# A nanobody against a clostridial HPr protein

The surface covered by this nanobody lay across helices and neighbouring loops of an HPr family phosphocarrier protein from Clostridia. It mixed basic and acidic side chains with exposed hydrophobic ones.

Target sequence: MVTEKFTVKNEQGLHMRPAGVLSKAAAKYPCEVKLNVGDKQINAKSIMMIIGGCIKCGMEVEVVCNGEQETECLAELKELFLSGFGE

Starting nanobody: QVQLVESGGGLVQAGGSLRLSCAASGFISIYAPMAWYRQAPGKEREWVAAIIVRNDRTRYADSVKGRFTISRDNAKNTVYLQMNSLKPEDTAVYYCNVLNISDDFDVDKYWGQGTQVTVSA

Structure prediction before any mutation:
Amino acid sequence: MVTEKFTVKNEQGLHMRPAGVLSKAAAKYPCEVKLNVGDKQINAKSIMMIIGGCIKCGMEVEVVCNGEQETECLAELKELFLSGFGE
Amino acid sequence: QVQLVESGGGLVQAGGSLRLSCAASGFISIYAPMAWYRQAPGKEREWVAAIIVRNDRTRYADSVKGRFTISRDNAKNTVYLQMNSLKPEDTAVYYCNVLNISDDFDVDKYWGQGTQVTVSA
């Protein structure tokens, strides 16, 4: 299991487009991928659950990858968080 | 098929400046971040800065904020990294990167071969 925390810097948070990019990237990997935001745990492979999480600009998100290819998965998601998912 | 070629590296004294270039060939999405990473000997590669093709929005690692400026020339499909006030700890191979994000949210990742930057004390 590998984890890393990121602060969301997208002005509109993880809305439709960032949520789509995040969920599709996570879905490429066989490992379990979760987002911890406050007391909530969100399935990162579901665009609907990410959007429903109402993740706003400035919030801290802990990405948790557990299983096969967990390290490669976290590395890709880190690149996306640092780049703002293209925003 | 995106190809990235970095140039502009070299040897410079501390306090000096260098400008890196990354020439891209192939299709780059308007959603793509183009970025600079660096890797010092014996260390993991670290993110330095990014620029978004769509709106030229920039992001910087804390360690370079205020000293480095990323910019882009859309007409030449080229990204630049202006590095000022260089320190010995900036010594690394600098890599250009594109996360080519499609309209359908697919991400294709491309790297250049790197350019060496050496900052002497």

Numbering runs sequentially along each chain, without an antibody scheme. Initially, the binder's CDR3 reached from the target's R17, V21 and K24 to its E79 and L80, while CDR2 met its E11, G86 and E87.

All structures and effects came from comparing computed models, and none was measured. Each design was made from, and judged against, the best so far, called the parent sequence.

## L99->W

Were the binder to take on L99->W, the predicted result would be a large loss of binding. This CDR3 leucine had rested against the target's E79. With tryptophan, no reliable complex emerged, suggesting too little room for the bulky ring.

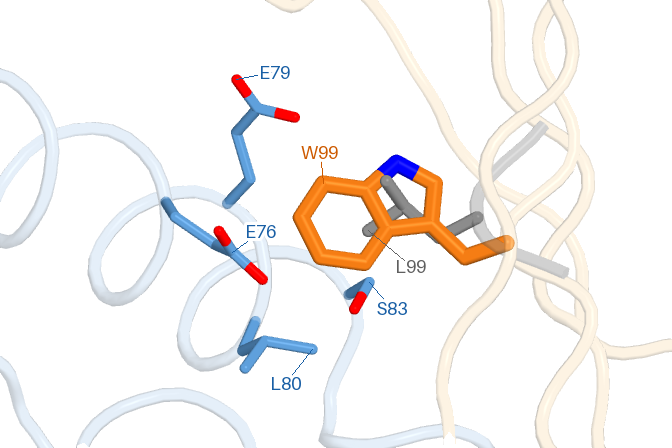
L99->W beside the target's E76, E79, L80 and S83, with the old side chain gray, the new one orange and target residues blue. These views use one predicted model apiece and draw its polar contacts as dashes; some don't hold up in repeat predictions, and the text doesn't count them.

## D103->L + F105->Y + V107->A

The complex bearing D103->L + F105->Y + V107->A was likely looser than the parent's. In CDR3, D103 had grazed the target's R17, F105 had lain across its R17, G20, V21 and K24, and V107 had met its L80. The variant's placement was uncertain. An added hydroxyl or a shortened side chain could have spoiled hydrophobic packing, but neither was tested alone.

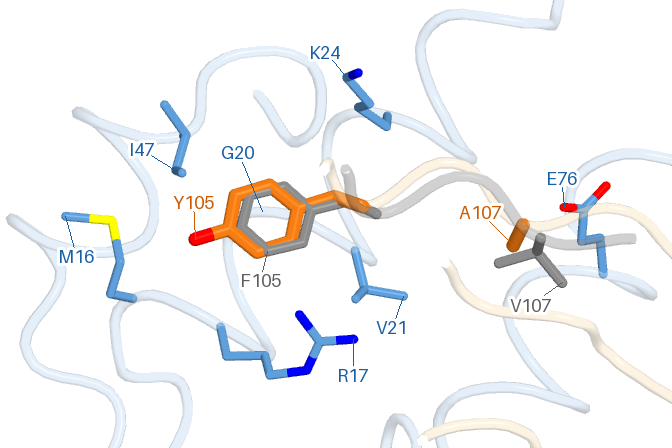
F105->Y and V107->A, with target residues including R17, G20, V21 and K24.

## D103->L

Alone, D103->L could be regarded as neutral for predicted binding. Where aspartate had only brushed the target's R17, leucine hydrogen-bonded to it through the binder's backbone. The charge seemed dispensable, pointing to the other replacements, or the combination, as the source of the preceding loss.

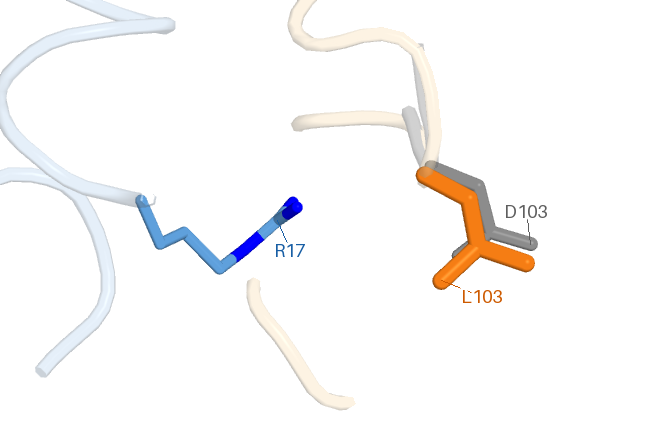
D103->L beside the target's R17.

## S102->T

With S102->T in CDR3, the expected result was essentially unchanged binding. Both residues used their backbone to hydrogen-bond to the target's R17, an interaction that needed no particular side-chain atom.

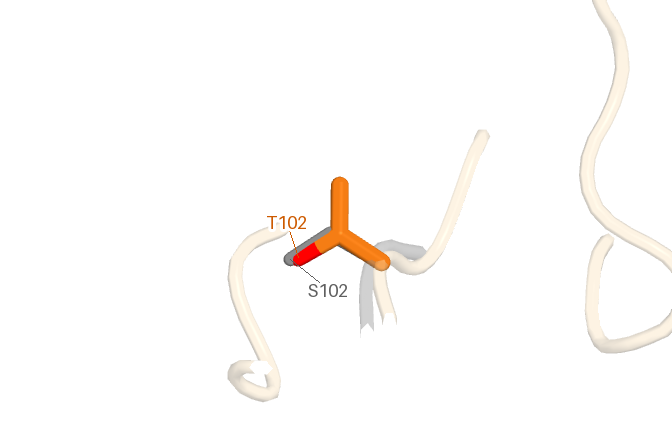
S102->T, with no target residue close enough to draw.

## R57->Y

The complex bearing R57->Y was likely far looser than the parent's. The CDR2 arginine had formed a salt bridge with the target's E11, and the variant could not be placed with confidence. Tyrosine may have lacked the flexible, polar reach suited to this target loop.

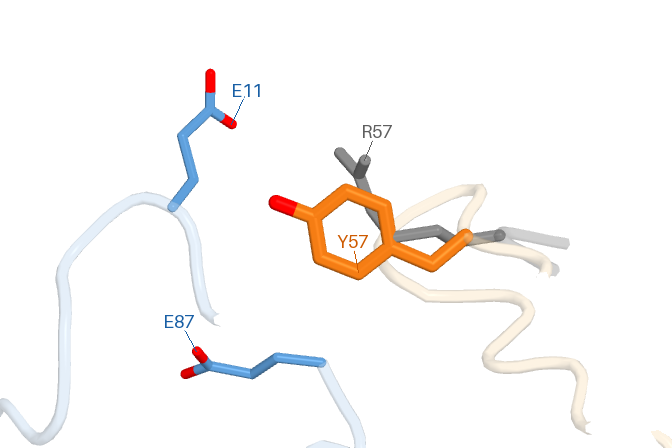
R57->Y laid onto the earlier pose, with the target's E11 and E87.

## I101->P

I101->P amounted to a downgrade in predicted binding. The CDR3 isoleucine had packed against the target's hydrophobic V21 and F85. Proline made no lasting contact, and the binder sat differently, perhaps because the ring both shortened the side chain's reach and constrained the loop.

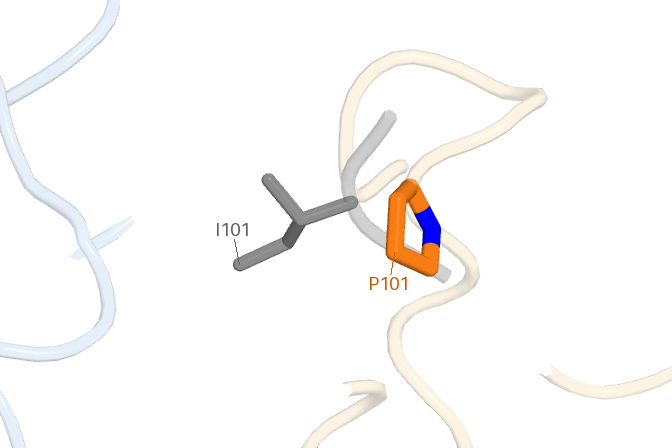
I101->P with the old binder laid onto the new pose and no target residue close enough to draw.

## K109->R

Giving the binder K109->R brought a predicted improvement in binding. The CDR3 lysine had leaned on the target's E79 and paired with its charge. Arginine packed against the target's E76 and formed salt bridges with both glutamates, plausibly because its broad guanidinium group could span them. The binder's P33 also gained contact with the target's G86, and its framework W111 with E79. This design became the parent sequence.

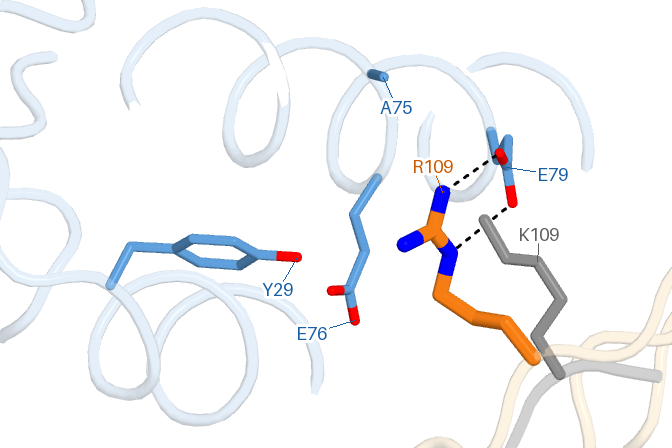
K109->R among the target's Y29, A75, E76 and E79.

## D104->S

The complex bearing D104->S was likely no different in strength from the parent's. Aspartate and serine at this CDR3 position made the same backbone hydrogen bond to the target's K24, so the negative charge apparently added little. The parent was retained.

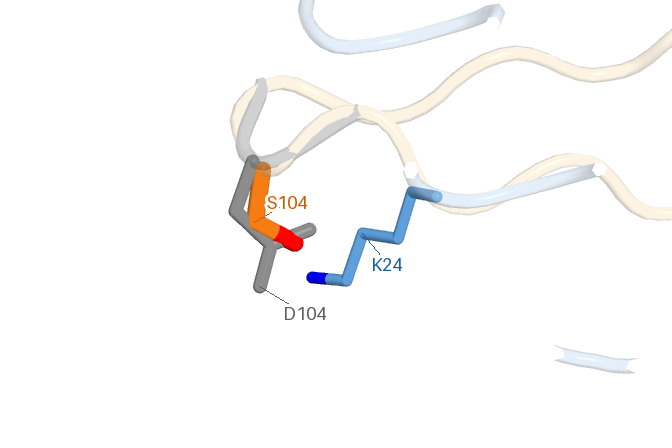
D104->S beside the target's K24.

## N100->Q

N100->Q counted as a severe downgrade in modelled binding. Neither amide at this CDR3 position touched the target consistently, although the binder's W111 lost contact with the target's E79. The contacts did not explain so large an effect.

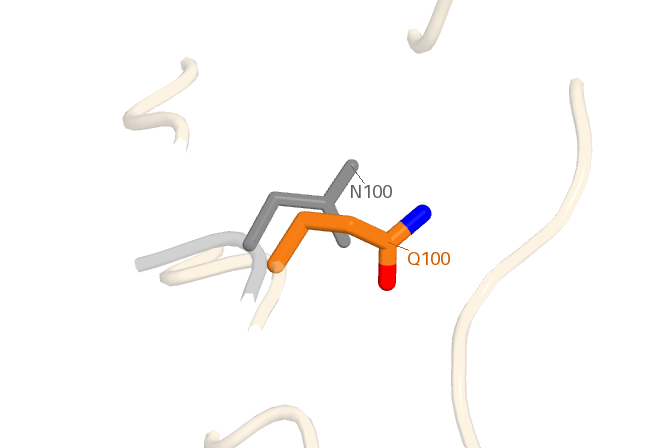
N100->Q, with no target residue close enough to draw.

## P33->T

When the binder took on P33->T, the computed result was better binding. In CDR1, proline had covered the target's S83 and G86, whereas threonine kept only S83. However, the binder's N97 gained a hydrogen bond to the target's E79, so the benefit may have been indirect. The replacement was carried forward.

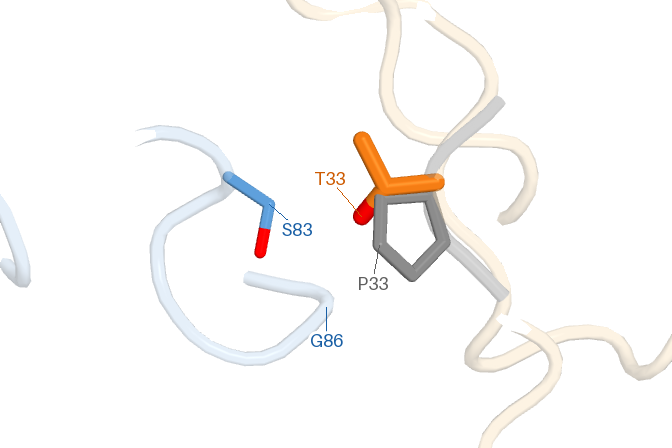
P33->T beside the target's S83 and G86.

## A32->S + I52->T + N100->Q

The complex bearing A32->S + I52->T + N100->Q was likely tighter than the parent's, and all three replacements were kept. In CDR1, S32 grazed the target's G86, where alanine had made no stable contact. In CDR2, T52 preserved isoleucine's packing against the target's G86 and E87. Q100 still lacked a consistent partner.

Elsewhere, the binder's T33 gained a hydrogen bond to the target's S83 backbone, and its R57 traded the E11 salt bridge for a hydrogen bond to the target's K9 backbone. The binder's R59 and N97 lost their respective contacts with the target's K9 and E79, while its R109 approached the target's like-charged K28. No single replacement could be credited, but the earlier cost of N100->Q evidently depended on context.

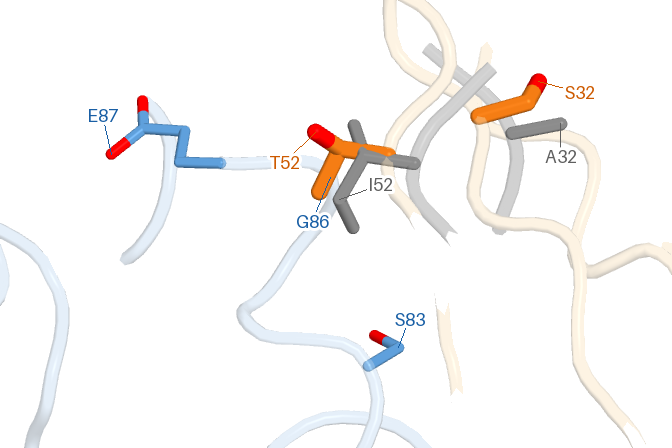
I52->T and A32->S near the target's S83, G86 and E87.

## T33->P

The reversion T33->P proved an upgrade to predicted binding and entered the parent sequence. Threonine's hydrogen bonds to the target's S83 and G86 backbone gave way to proline packing against both residues. The binder's A50 and I101 gained packing with the target's S83 and V21, respectively. Its V107 backbone bonded to the target's K28, and R109 no longer crowded that positive charge. The preference at position 33 thus seemed to depend on its neighbours, now including S32 and T52.

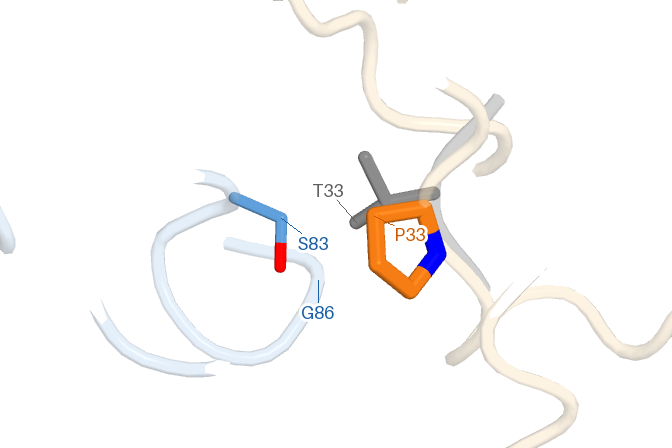
T33->P beside the target's S83 and G86.

## L99->V

Introducing L99->V led to a large predicted loss of binding. Leucine had nestled against the target's E79 and L80, which the shorter valine scarcely reached. Together with the tryptophan result, this suggested a space closely matched to leucine.

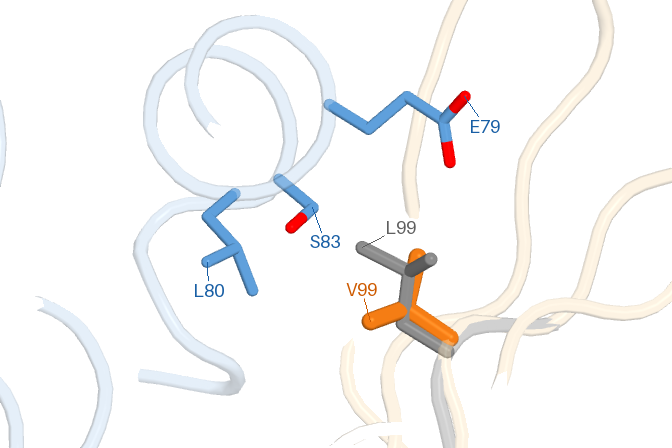
L99->V beside the target's E79, L80 and S83.

## R109->T

The complex bearing R109->T was likely looser than the parent's. Arginine's packing against the target's E76 and its salt bridges to E76 and E79 dwindled to a glancing contact with E79. Short and uncharged, threonine seemed poorly suited to this acidic patch.

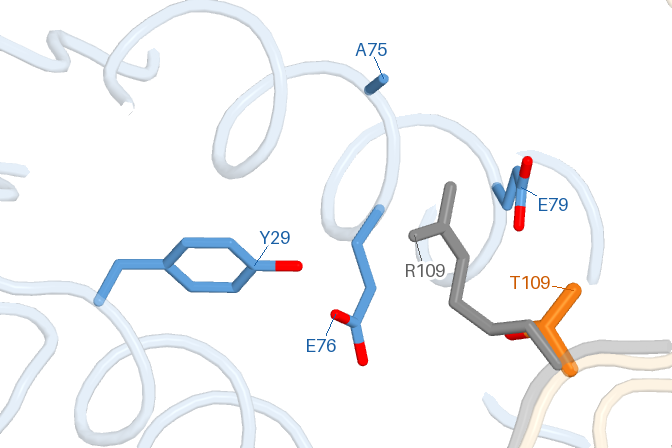
R109->T among the target's Y29, A75, E76 and E79.

## R57->G + D104->S + R109->F

R57->G + D104->S + R109->F represented a major downgrade in expected binding, and no dependable pose was found. Glycine removed the side chain that had bonded to the target's K9 backbone, and phenylalanine removed the charge facing its E76 and E79. D104->S, at the backbone contact with the target's K24, had been neutral in an earlier parent. The lost arginines were therefore the likelier causes, though their shares could not be separated.

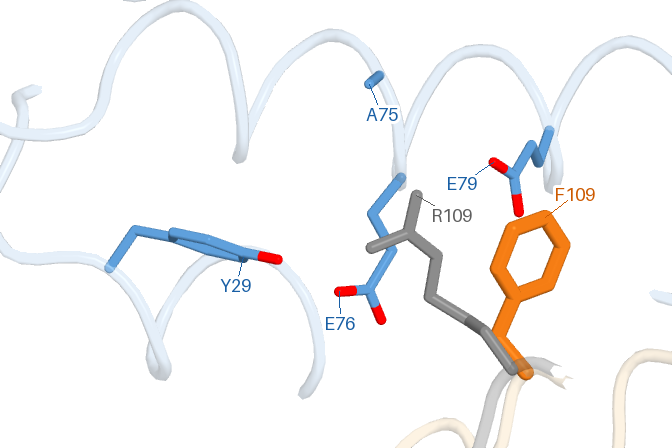
R109->F laid onto the earlier pose, with the target's Y29, A75, E76 and E79.

## F105->I

With F105->I, the binder was predicted to bind far more weakly. Isoleucine still met the target's G20, V21 and K24 but missed its R17. Hydrogen bonds from the binder's S102 to the target's R17, and from its R57 to the target's K9, also vanished. The broad phenyl ring probably helped seat the loop in a way that a branched chain could not.

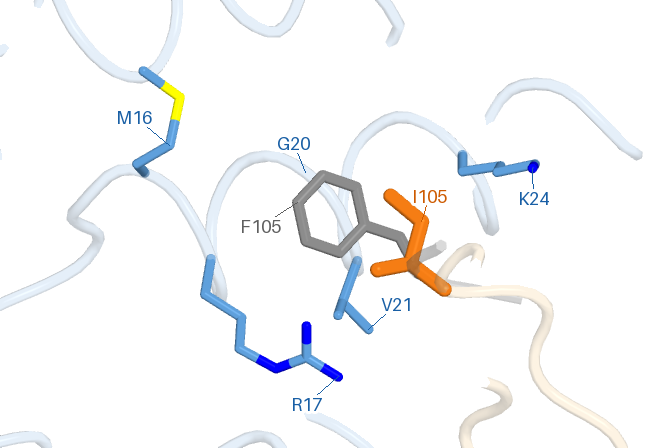
F105->I against the target's R17, G20, V21 and K24.

## The resulting nanobody

The best design carried A32->S + I52->T + N100->Q + K109->R, with proline restored at position 33. It had a confidently modelled interface and was predicted to bind far better than the starting nanobody.

Final sequence: QVQLVESGGGLVQAGGSLRLSCAASGFISIYSPMAWYRQAPGKEREWVAAITVRNDRTRYADSVKGRFTISRDNAKNTVYLQMNSLKPEDTAVYYCNVLQISDDFDVDRYWGQGTQVTVSA

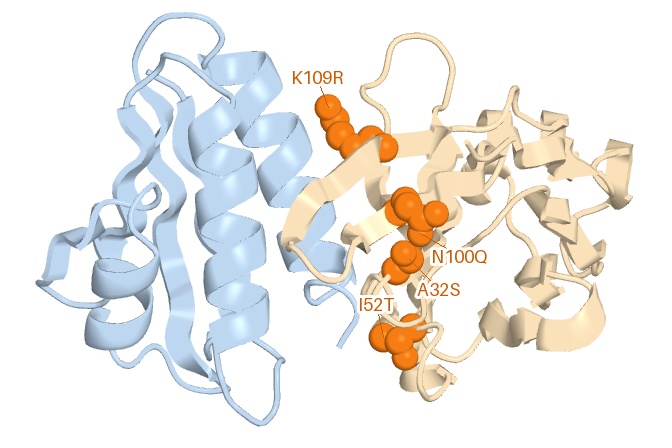
The final complex, with the target pale blue, the binder pale orange and side chains differing from the start as orange spheres.

## What this target wants from a binder

The predictions favored closely fitted hydrophobic side chains in CDR3: leucine at 99 against the target's E79 and L80, isoleucine at 101 against its V21, and phenylalanine at 105 across its R17 to K24 surface. They also favored arginine at binder position 109, facing the target's E76 and E79, and at 57, reaching the loop containing its K9 and E11.

Binder positions 102 to 104 made backbone contacts and tolerated the individual replacements tried. Near the target's S83 to E87, the models preferred the binder's P33 once S32, T52 and Q100 were present, so these are best kept as a set. The changes they disfavored were enlarging or shortening L99, putting proline at 101, giving up the ring at 105, and replacing either arginine with an uncharged residue.